Side-chain choices in a minibinder against a bacterial MPN domain-containing protein

Target, a bacterial MPN domain-containing protein: MSQLIIPQQIFEEMIAHCKEGYPNEACGILAGSGNEVSKIYRMTNIENSPVTYMLDPKEQFNVMKDMREGNLSMIAIFHSHPSSAAYPSQRDVSLAFYEDAVYIIVSLMQKEPVVKGFLIKEGEIKETEIILKA

Starting minibinder: LEELIRDFTPRERRVFFALVQIIRKNYPDDAGEVSEEELYRILAEVVRLVRAGRVDEAAAVLRRHFPDIPEDEARAYLRYQHGYIQRGR

Here is the predicted structure of the unmutated complex.
């Protein structure tokens, strides 16, 4: 997937969720069809940490079930970097178990959030283009 | 119950209790076909297999008792929990 389409409203919700978690990493899932996002799942970072995150196991199962029941696919997993750049850490790469999902990183290091998406396969990182849709 | 999970780390306990809640909420008929003690034994076995990285076997155990869980979902979910558990060790 070289491009990811995110409705402006969902993009803003993702950023707001990440800002609400500051100074801790925030996380969630973007779901939809093909390469177009239609739903956001704002989730809990059970590590309560400014430098690591992990999805809540119960929430993760419920989101996967909700996506199946709604005929949605997991398009992206997002998390924030409160004080580092929008690029996957070695830890992010080692935990990228969903090879087909885009890994979106919302950096809050600068005044204006920087948002980038990546495909991570076999330890290799390829940036994806995020296209906002009105 | 404590004897079954005495050696679990905090993250392993979180996954175990999450599975208990998930099964009771989403598959109540299947959960009701076994005693509470047997349910705990099944799910503790699942967590032990996940801890060991034996994700396919963990999914098989889970689906043998709760066959309405899709295979791909069980495997993906448990693979993620394996990573979560390993980061806490």

All structures and binding effects here are computed rather than measured, and they may be mistaken.

1. Q: Binder Glu73, in helix 5, lies against target Met64 and forms a salt bridge with target Arg68. How does Glu73Leu compare with the start?
A: It outperforms the start in silico and becomes the parent sequence, the running best on which further mutations are made. Leu73 contacts target Phe61, Met64 and Lys65, a largely nonpolar patch that probably suits leucine better than a carboxylate. Binder Asp72 takes over the salt bridge. Elsewhere, binder Val15 and Asn26 gain contacts, while Tyr80 and Tyr84 lose some.

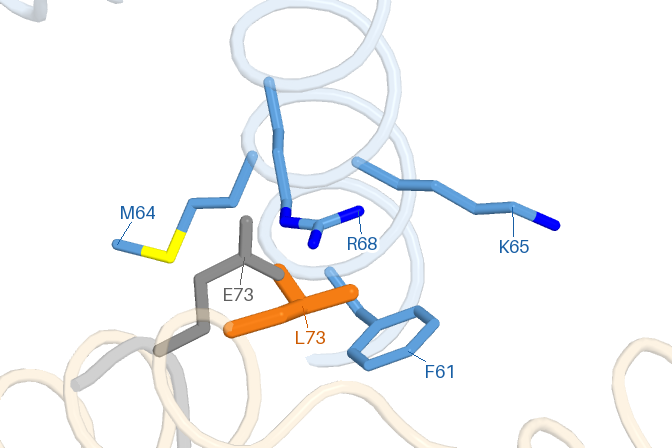
Glu73Leu, with the old side chain gray, the new one orange, and target Phe61, Met64, Lys65 and Arg68 blue. Each close-up shows one of several predicted models, with close polar atoms joined by dashes; a bond that most other predictions lack is treated as absent in the text.

2. Q: Binder Ile22, in helix 1, rests on target Lys58 and Phe61. What does Ile22Tyr do?
A: This candidate greatly underperforms the parent sequence in silico. No reliable binding pose emerges, so new contacts cannot be assigned. The long phenol side chain may need more room than the site offers.

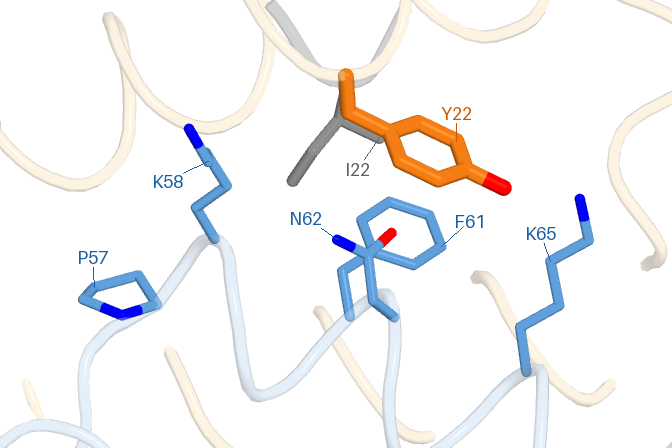
Ile22Tyr beside target Lys58, Phe61 and Asn62.

3. Q: Ile22Phe offers the same target pair, Lys58 and Phe61, a ring without a hydroxyl. How does it fare?
A: It also underperforms by a wide margin in silico, and its placement is uncertain. Tyrosine's hydroxyl is therefore unlikely to be the whole problem, which points toward the ring's size or flat shape.

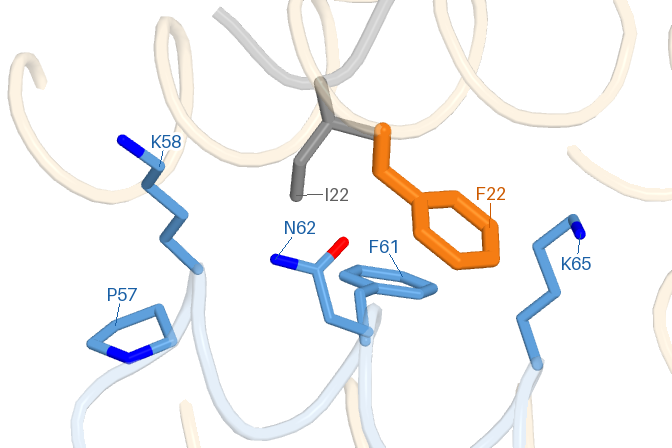
Ile22Phe near target Lys58, Phe61 and Lys65.

4. Q: What happens when Ile22Trp replaces the isoleucine on target Lys58 and Phe61 with a broad indole?
A: In silico, the candidate heavily underperforms the parent sequence. The complex cannot be modelled with confidence. Extra hydrophobic surface presumably helps little when its shape does not fit.

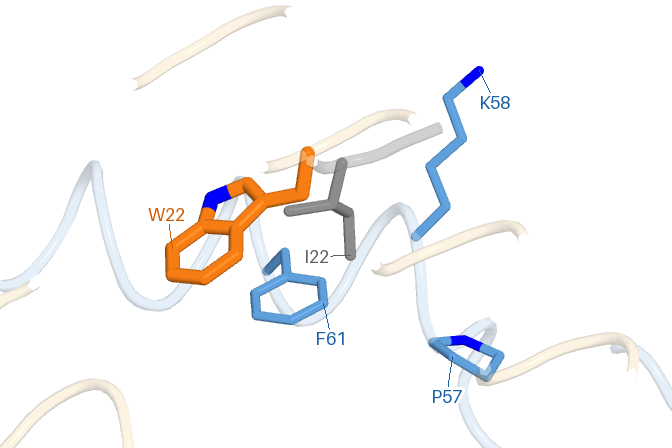
Ile22Trp with target Pro57, Lys58 and Phe61.

5. Q: Binder Pro70 sits in the loop before helix 5 and touches target Arg68. What is the effect of Pro70Tyr?
A: The candidate underperforms severely in silico, with no dependable pose. Tyrosine can stack against arginine, but proline restricts the backbone, and that restraint may help position the following helix.

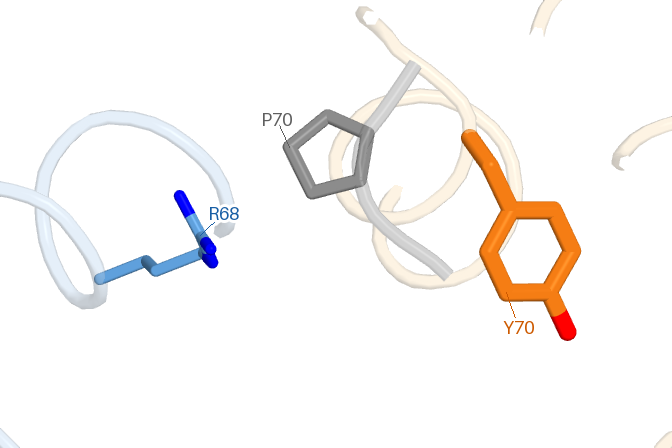
Pro70Tyr overlaid on the parent pose, beside target Arg68.

6. Q: Binder Gln21, in helix 1, lies along target Lys58 and hydrogen-bonds to it. How does Gln21Tyr compare?
A: It performs about level in silico, and the parent sequence keeps Gln21. Tyr21 still touches Lys58 without the hydrogen bond, while binder Val15 loses target Pro57 and binder Tyr77 loses target Gln60. Packing the ring along lysine's carbon chain may offset these losses.

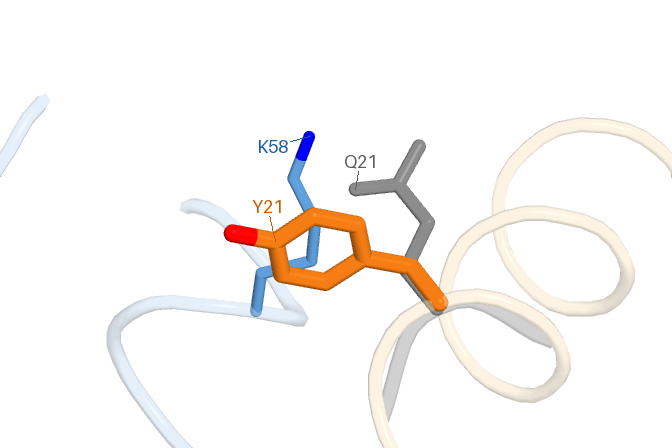
Gln21Tyr next to target Lys58.

7. Q: Binder Leu73 sits among target Phe61, Met64 and Lys65. What follows from enlarging it with Leu73Trp?
A: This candidate underperforms the parent sequence by a large margin in silico. It has no trustworthy pose, possibly because the rigid indole is too bulky to fit between helix 5 and the target helix.

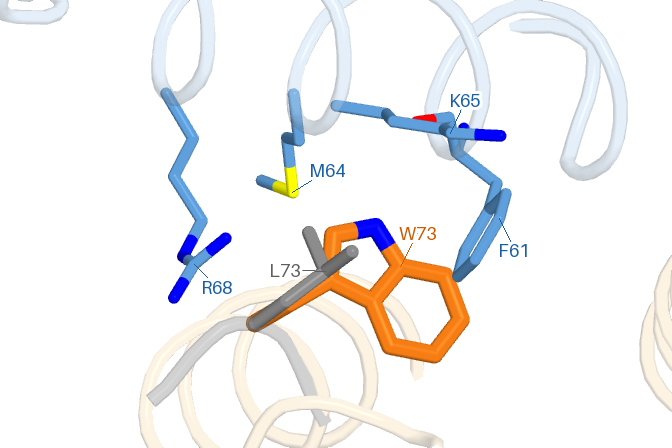
Leu73Trp overlaid on the parent pose, with target Phe61, Met64 and Lys65.

8. Q: Binder Tyr77, in helix 5, contacts target Pro57, Gln60, Phe61 and Met64 and hydrogen-bonds to the Pro57 backbone. What does Tyr77Leu do?
A: It greatly underperforms in silico, leaving the binding mode unresolved. Leucine is hydrophobic but has neither tyrosine's reach nor its hydroxyl. Both the packing and the hydrogen bond may matter, and this mutation cannot separate them.

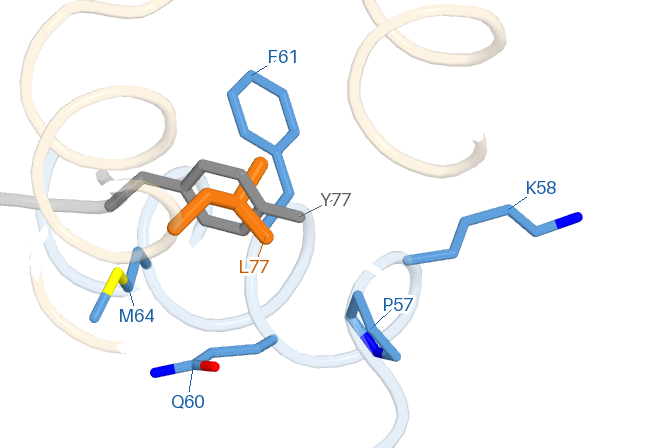
Tyr77Leu overlaid on the parent pose, with target Pro57, Gln60, Phe61 and Met64.

9. Q: Leu73Tyr puts a single ring where leucine meets target Phe61, Met64 and Lys65. How does it rank?
A: In silico it underperforms the parent sequence sharply, and no convincing complex is predicted. Together with the tryptophan result, this suggests that the patch accommodates an aliphatic side chain more readily than a large aromatic one.

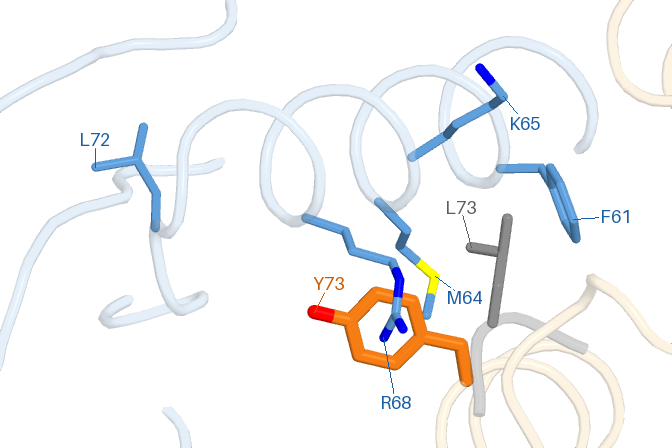
Leu73Tyr among target Phe61, Met64, Lys65 and Arg68.

10. Q: Binder Gln81, in helix 5, hydrogen-bonds to target Gln60. What is the result of Gln81Phe?
A: The candidate strongly underperforms in silico and cannot be placed reliably. Phenylalanine probably deprives the target amide of a partner while crowding the site.

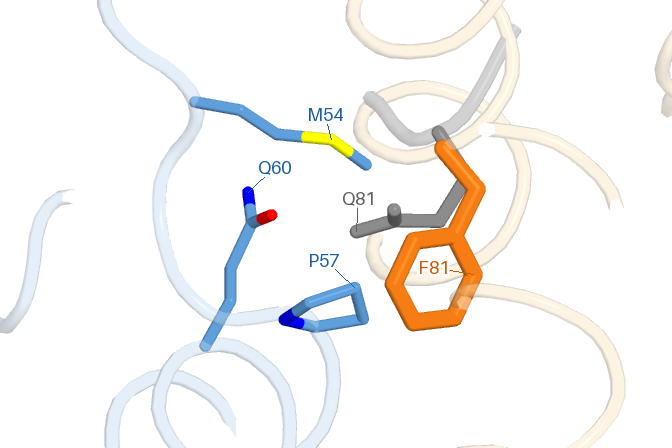
Gln81Phe overlaid on the parent pose, with target Met54, Pro57 and Gln60.

11. Q: Ile22His brings a smaller, polar ring to isoleucine's place on target Lys58 and Phe61. How does it do?
A: Histidine underperforms by a wide margin in silico, without a credible pose. Even a small ring appears to be a poor substitute for isoleucine's branched, nonpolar surface.

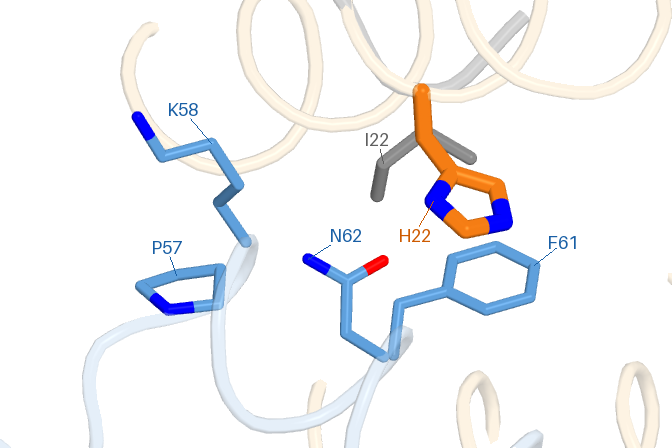
Ile22His near target Pro57, Lys58, Phe61 and Asn62.

12. Q: Binder Tyr80, in helix 5, touches target Gln60, Met64, Ile77 and Tyr98. What does Tyr80Arg change?
A: The candidate severely underperforms the parent sequence in silico. Its binding geometry is uncertain, but a likely cost is stripping water from a charged group to place it in a mostly hydrophobic pocket.

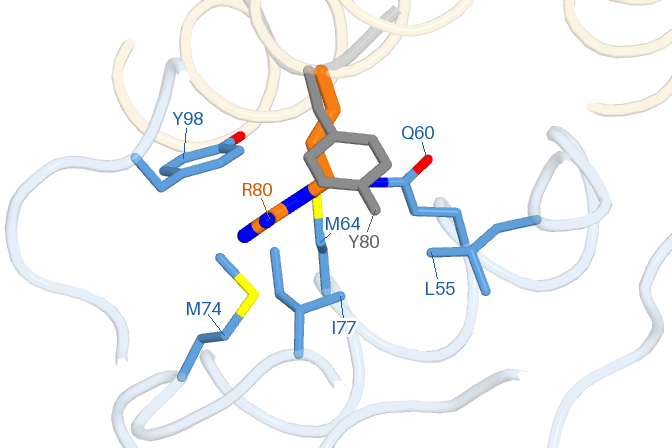
Tyr80Arg overlaid on the parent pose, with target Gln60, Met64, Ile77 and Tyr98.

13. Q: Leu73Ile swaps the leucine on target Phe61, Met64 and Lys65 for its isomer. Does that matter?
A: Yes, it underperforms in silico. Ile73 keeps Phe61 and Met64 but touches target Arg68 instead of Lys65. Binder Tyr80 gains target Met54, while binder Val15 and Ala18 lose target Pro57, and Ala18 also loses target Lys58. Branching closer to the backbone may change how the binder sits, loosening the contact with helix 1.

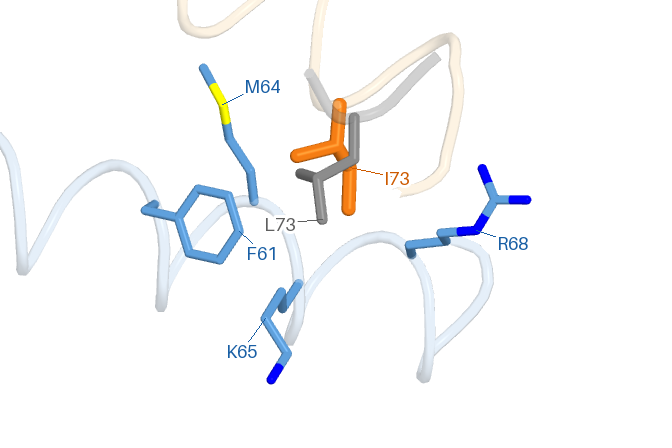
Leu73Ile with target Phe61, Met64, Lys65 and Arg68.

14. Q: Ile22Lys replaces the isoleucine against target Lys58 and Phe61 with a flexible, charged chain. What happens?
A: In silico, it underperforms the parent sequence heavily and yields no reliable pose. Repulsion from target Lys58 may contribute, but the simplest inference from all the mutations here is that the site prefers a compact aliphatic residue.

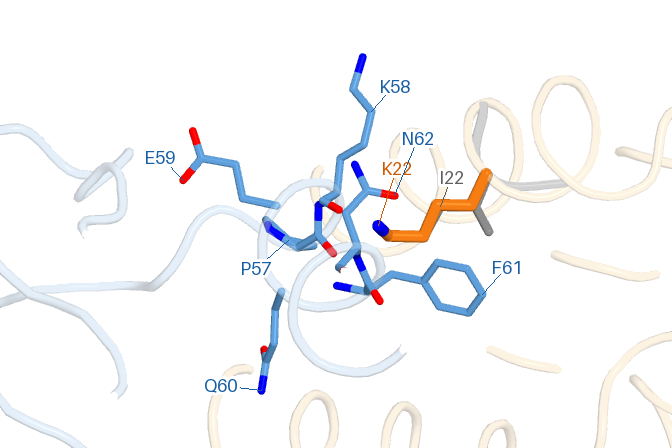
Ile22Lys overlaid on the parent pose, with target Lys58, Glu59 and Phe61.

15. Q: Tyr80Met exchanges the ring contacting target Gln60, Met64, Ile77 and Tyr98 for an unbranched thioether. How does it compare?
A: It far outperforms the parent sequence in silico and is carried forward with Leu73. Met80 contacts target Gln60, Met64, Met74 and Ile77. Flexible like arginine but uncharged, it probably conforms to the hydrophobic pocket better than a rigid ring. Binder Arg79 also gains target Tyr98, and binder Gln86 gains target Phe97 and a hydrogen bond to the Ser94 backbone, although binder Arg87 loses target Leu95.

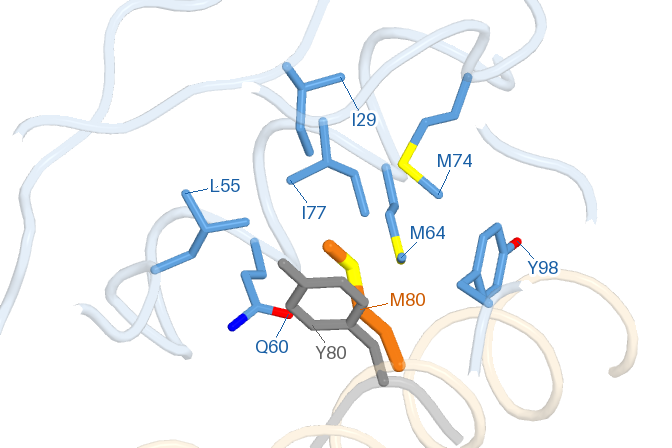
Tyr80Met among target Gln60, Met64, Met74, Ile77 and Tyr98.

16. Q: Binder Asp72, in helix 5, lies against target Arg68 in a salt bridge. What is the effect of Asp72Gln?
A: This candidate underperforms in silico. Gln72 makes no lasting contact with the target, and binder Gln86 loses its hydrogen bond to target Ser94. The negative charge seems to be what engages Arg68.

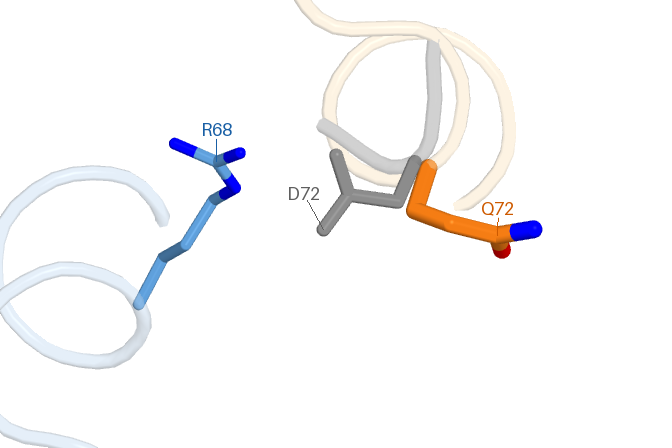
Asp72Gln beside target Arg68.

17. Q: Binder Arg11, in helix 1, forms a salt bridge with target Glu47, hydrogen-bonds to the target's Tyr53 backbone and touches its Met54. How does Arg11Tyr fare?
A: It outperforms the parent sequence in silico and is kept alongside Leu73 and Met80. The pose shifts, with Tyr11 resting on target Ile46, Met54 and Pro57 and hydrogen-bonding to target Gln60. Binder Tyr84 gains target Gln60 and Phe97, and binder Arg87 also reaches Phe97, while binder Asn26, Arg79 and Met80 give up some interactions. Broader nonpolar packing with a hydrogen bond plausibly outweighs the lost salt bridge.

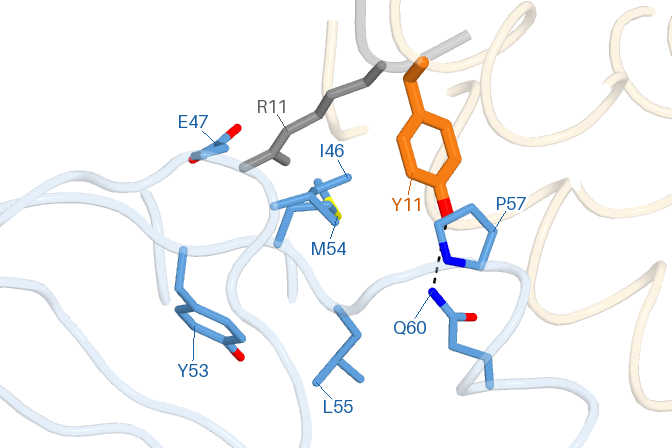
Arg11Tyr with target Ile46, Glu47, Met54, Pro57 and Gln60.

18. Q: Leu73Pro places a small cyclic residue where leucine contacts target Phe61, Met64 and Lys65. What is the outcome?
A: The candidate greatly underperforms in silico, and its pose is unresolved. Proline lacks a backbone amide hydrogen and could distort helix 5. It is probably also too short to cover the patch.

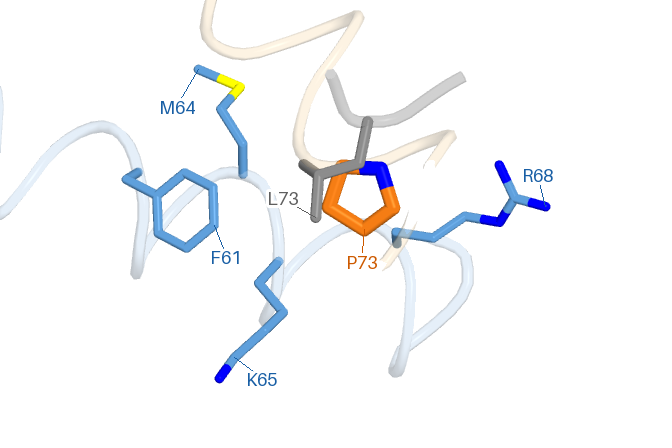
Leu73Pro near target Phe61, Met64, Lys65 and Arg68.

19. Q: Binder Tyr11 covers target Ile46, Met54 and Pro57 and hydrogen-bonds to target Gln60. What does Tyr11Lys do?
A: By a large margin, it underperforms the parent sequence in silico. Lys11 keeps none of those contacts and sits near the like charge of target Arg91. Binder Tyr84 loses target Phe97, although binder Asn26 regains a hydrogen bond to target Lys65. Lost packing and repulsion are likely causes, and lysine does not recover the salt bridge that arginine makes here.

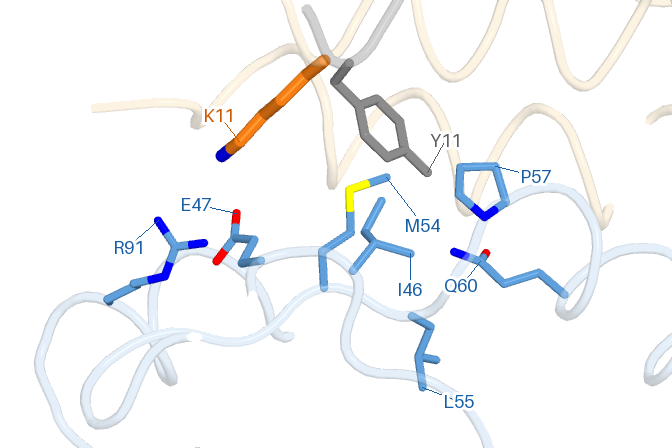
Tyr11Lys with target Ile46, Met54, Pro57, Gln60 and Arg91.

The best design overall is Arg11Tyr/Glu73Leu/Tyr80Met, which far outperforms the start in silico and has a confidently predicted interface.

Final minibinder: LEELIRDFTPYERRVFFALVQIIRKNYPDDAGEVSEEELYRILAEVVRLVRAGRVDEAAAVLRRHFPDIPEDLARAYLRMQHGYIQRGR

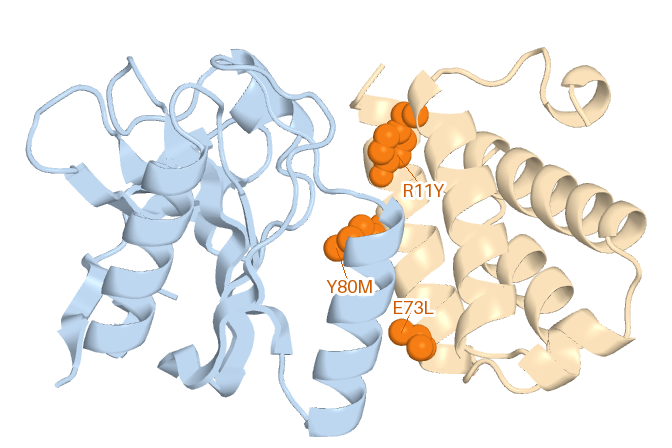
The whole final complex, with the target pale blue, the binder pale orange and the side chains that differ from the start as orange spheres.

The predictions favor a binder that fits nonpolar side chains closely against the target helix running from Pro57 to Arg68. Around target Phe61, that means compact aliphatic residues: isoleucine at binder position 22 and leucine at 73, where even the branch point matters. Position 80 does best with flexible, uncharged methionine reaching toward target Met64 and Met74. Tyrosine suits binder positions 11 and 77, where it combines ring packing with a hydrogen bond, to target Gln60 and the Pro57 backbone respectively.

The predictions also favor keeping binder Asp72 opposite target Arg68, binder Gln81 as a partner for target Gln60, and Pro70 in the binder's loop, while position 21 accepts glutamine or tyrosine. They disfavor aromatic rings at binder positions 22 and 73, proline at 73, positive charge at 11, 22 or 80, and hydrophobic replacements that remove the hydrogen bonds at 77 or 81.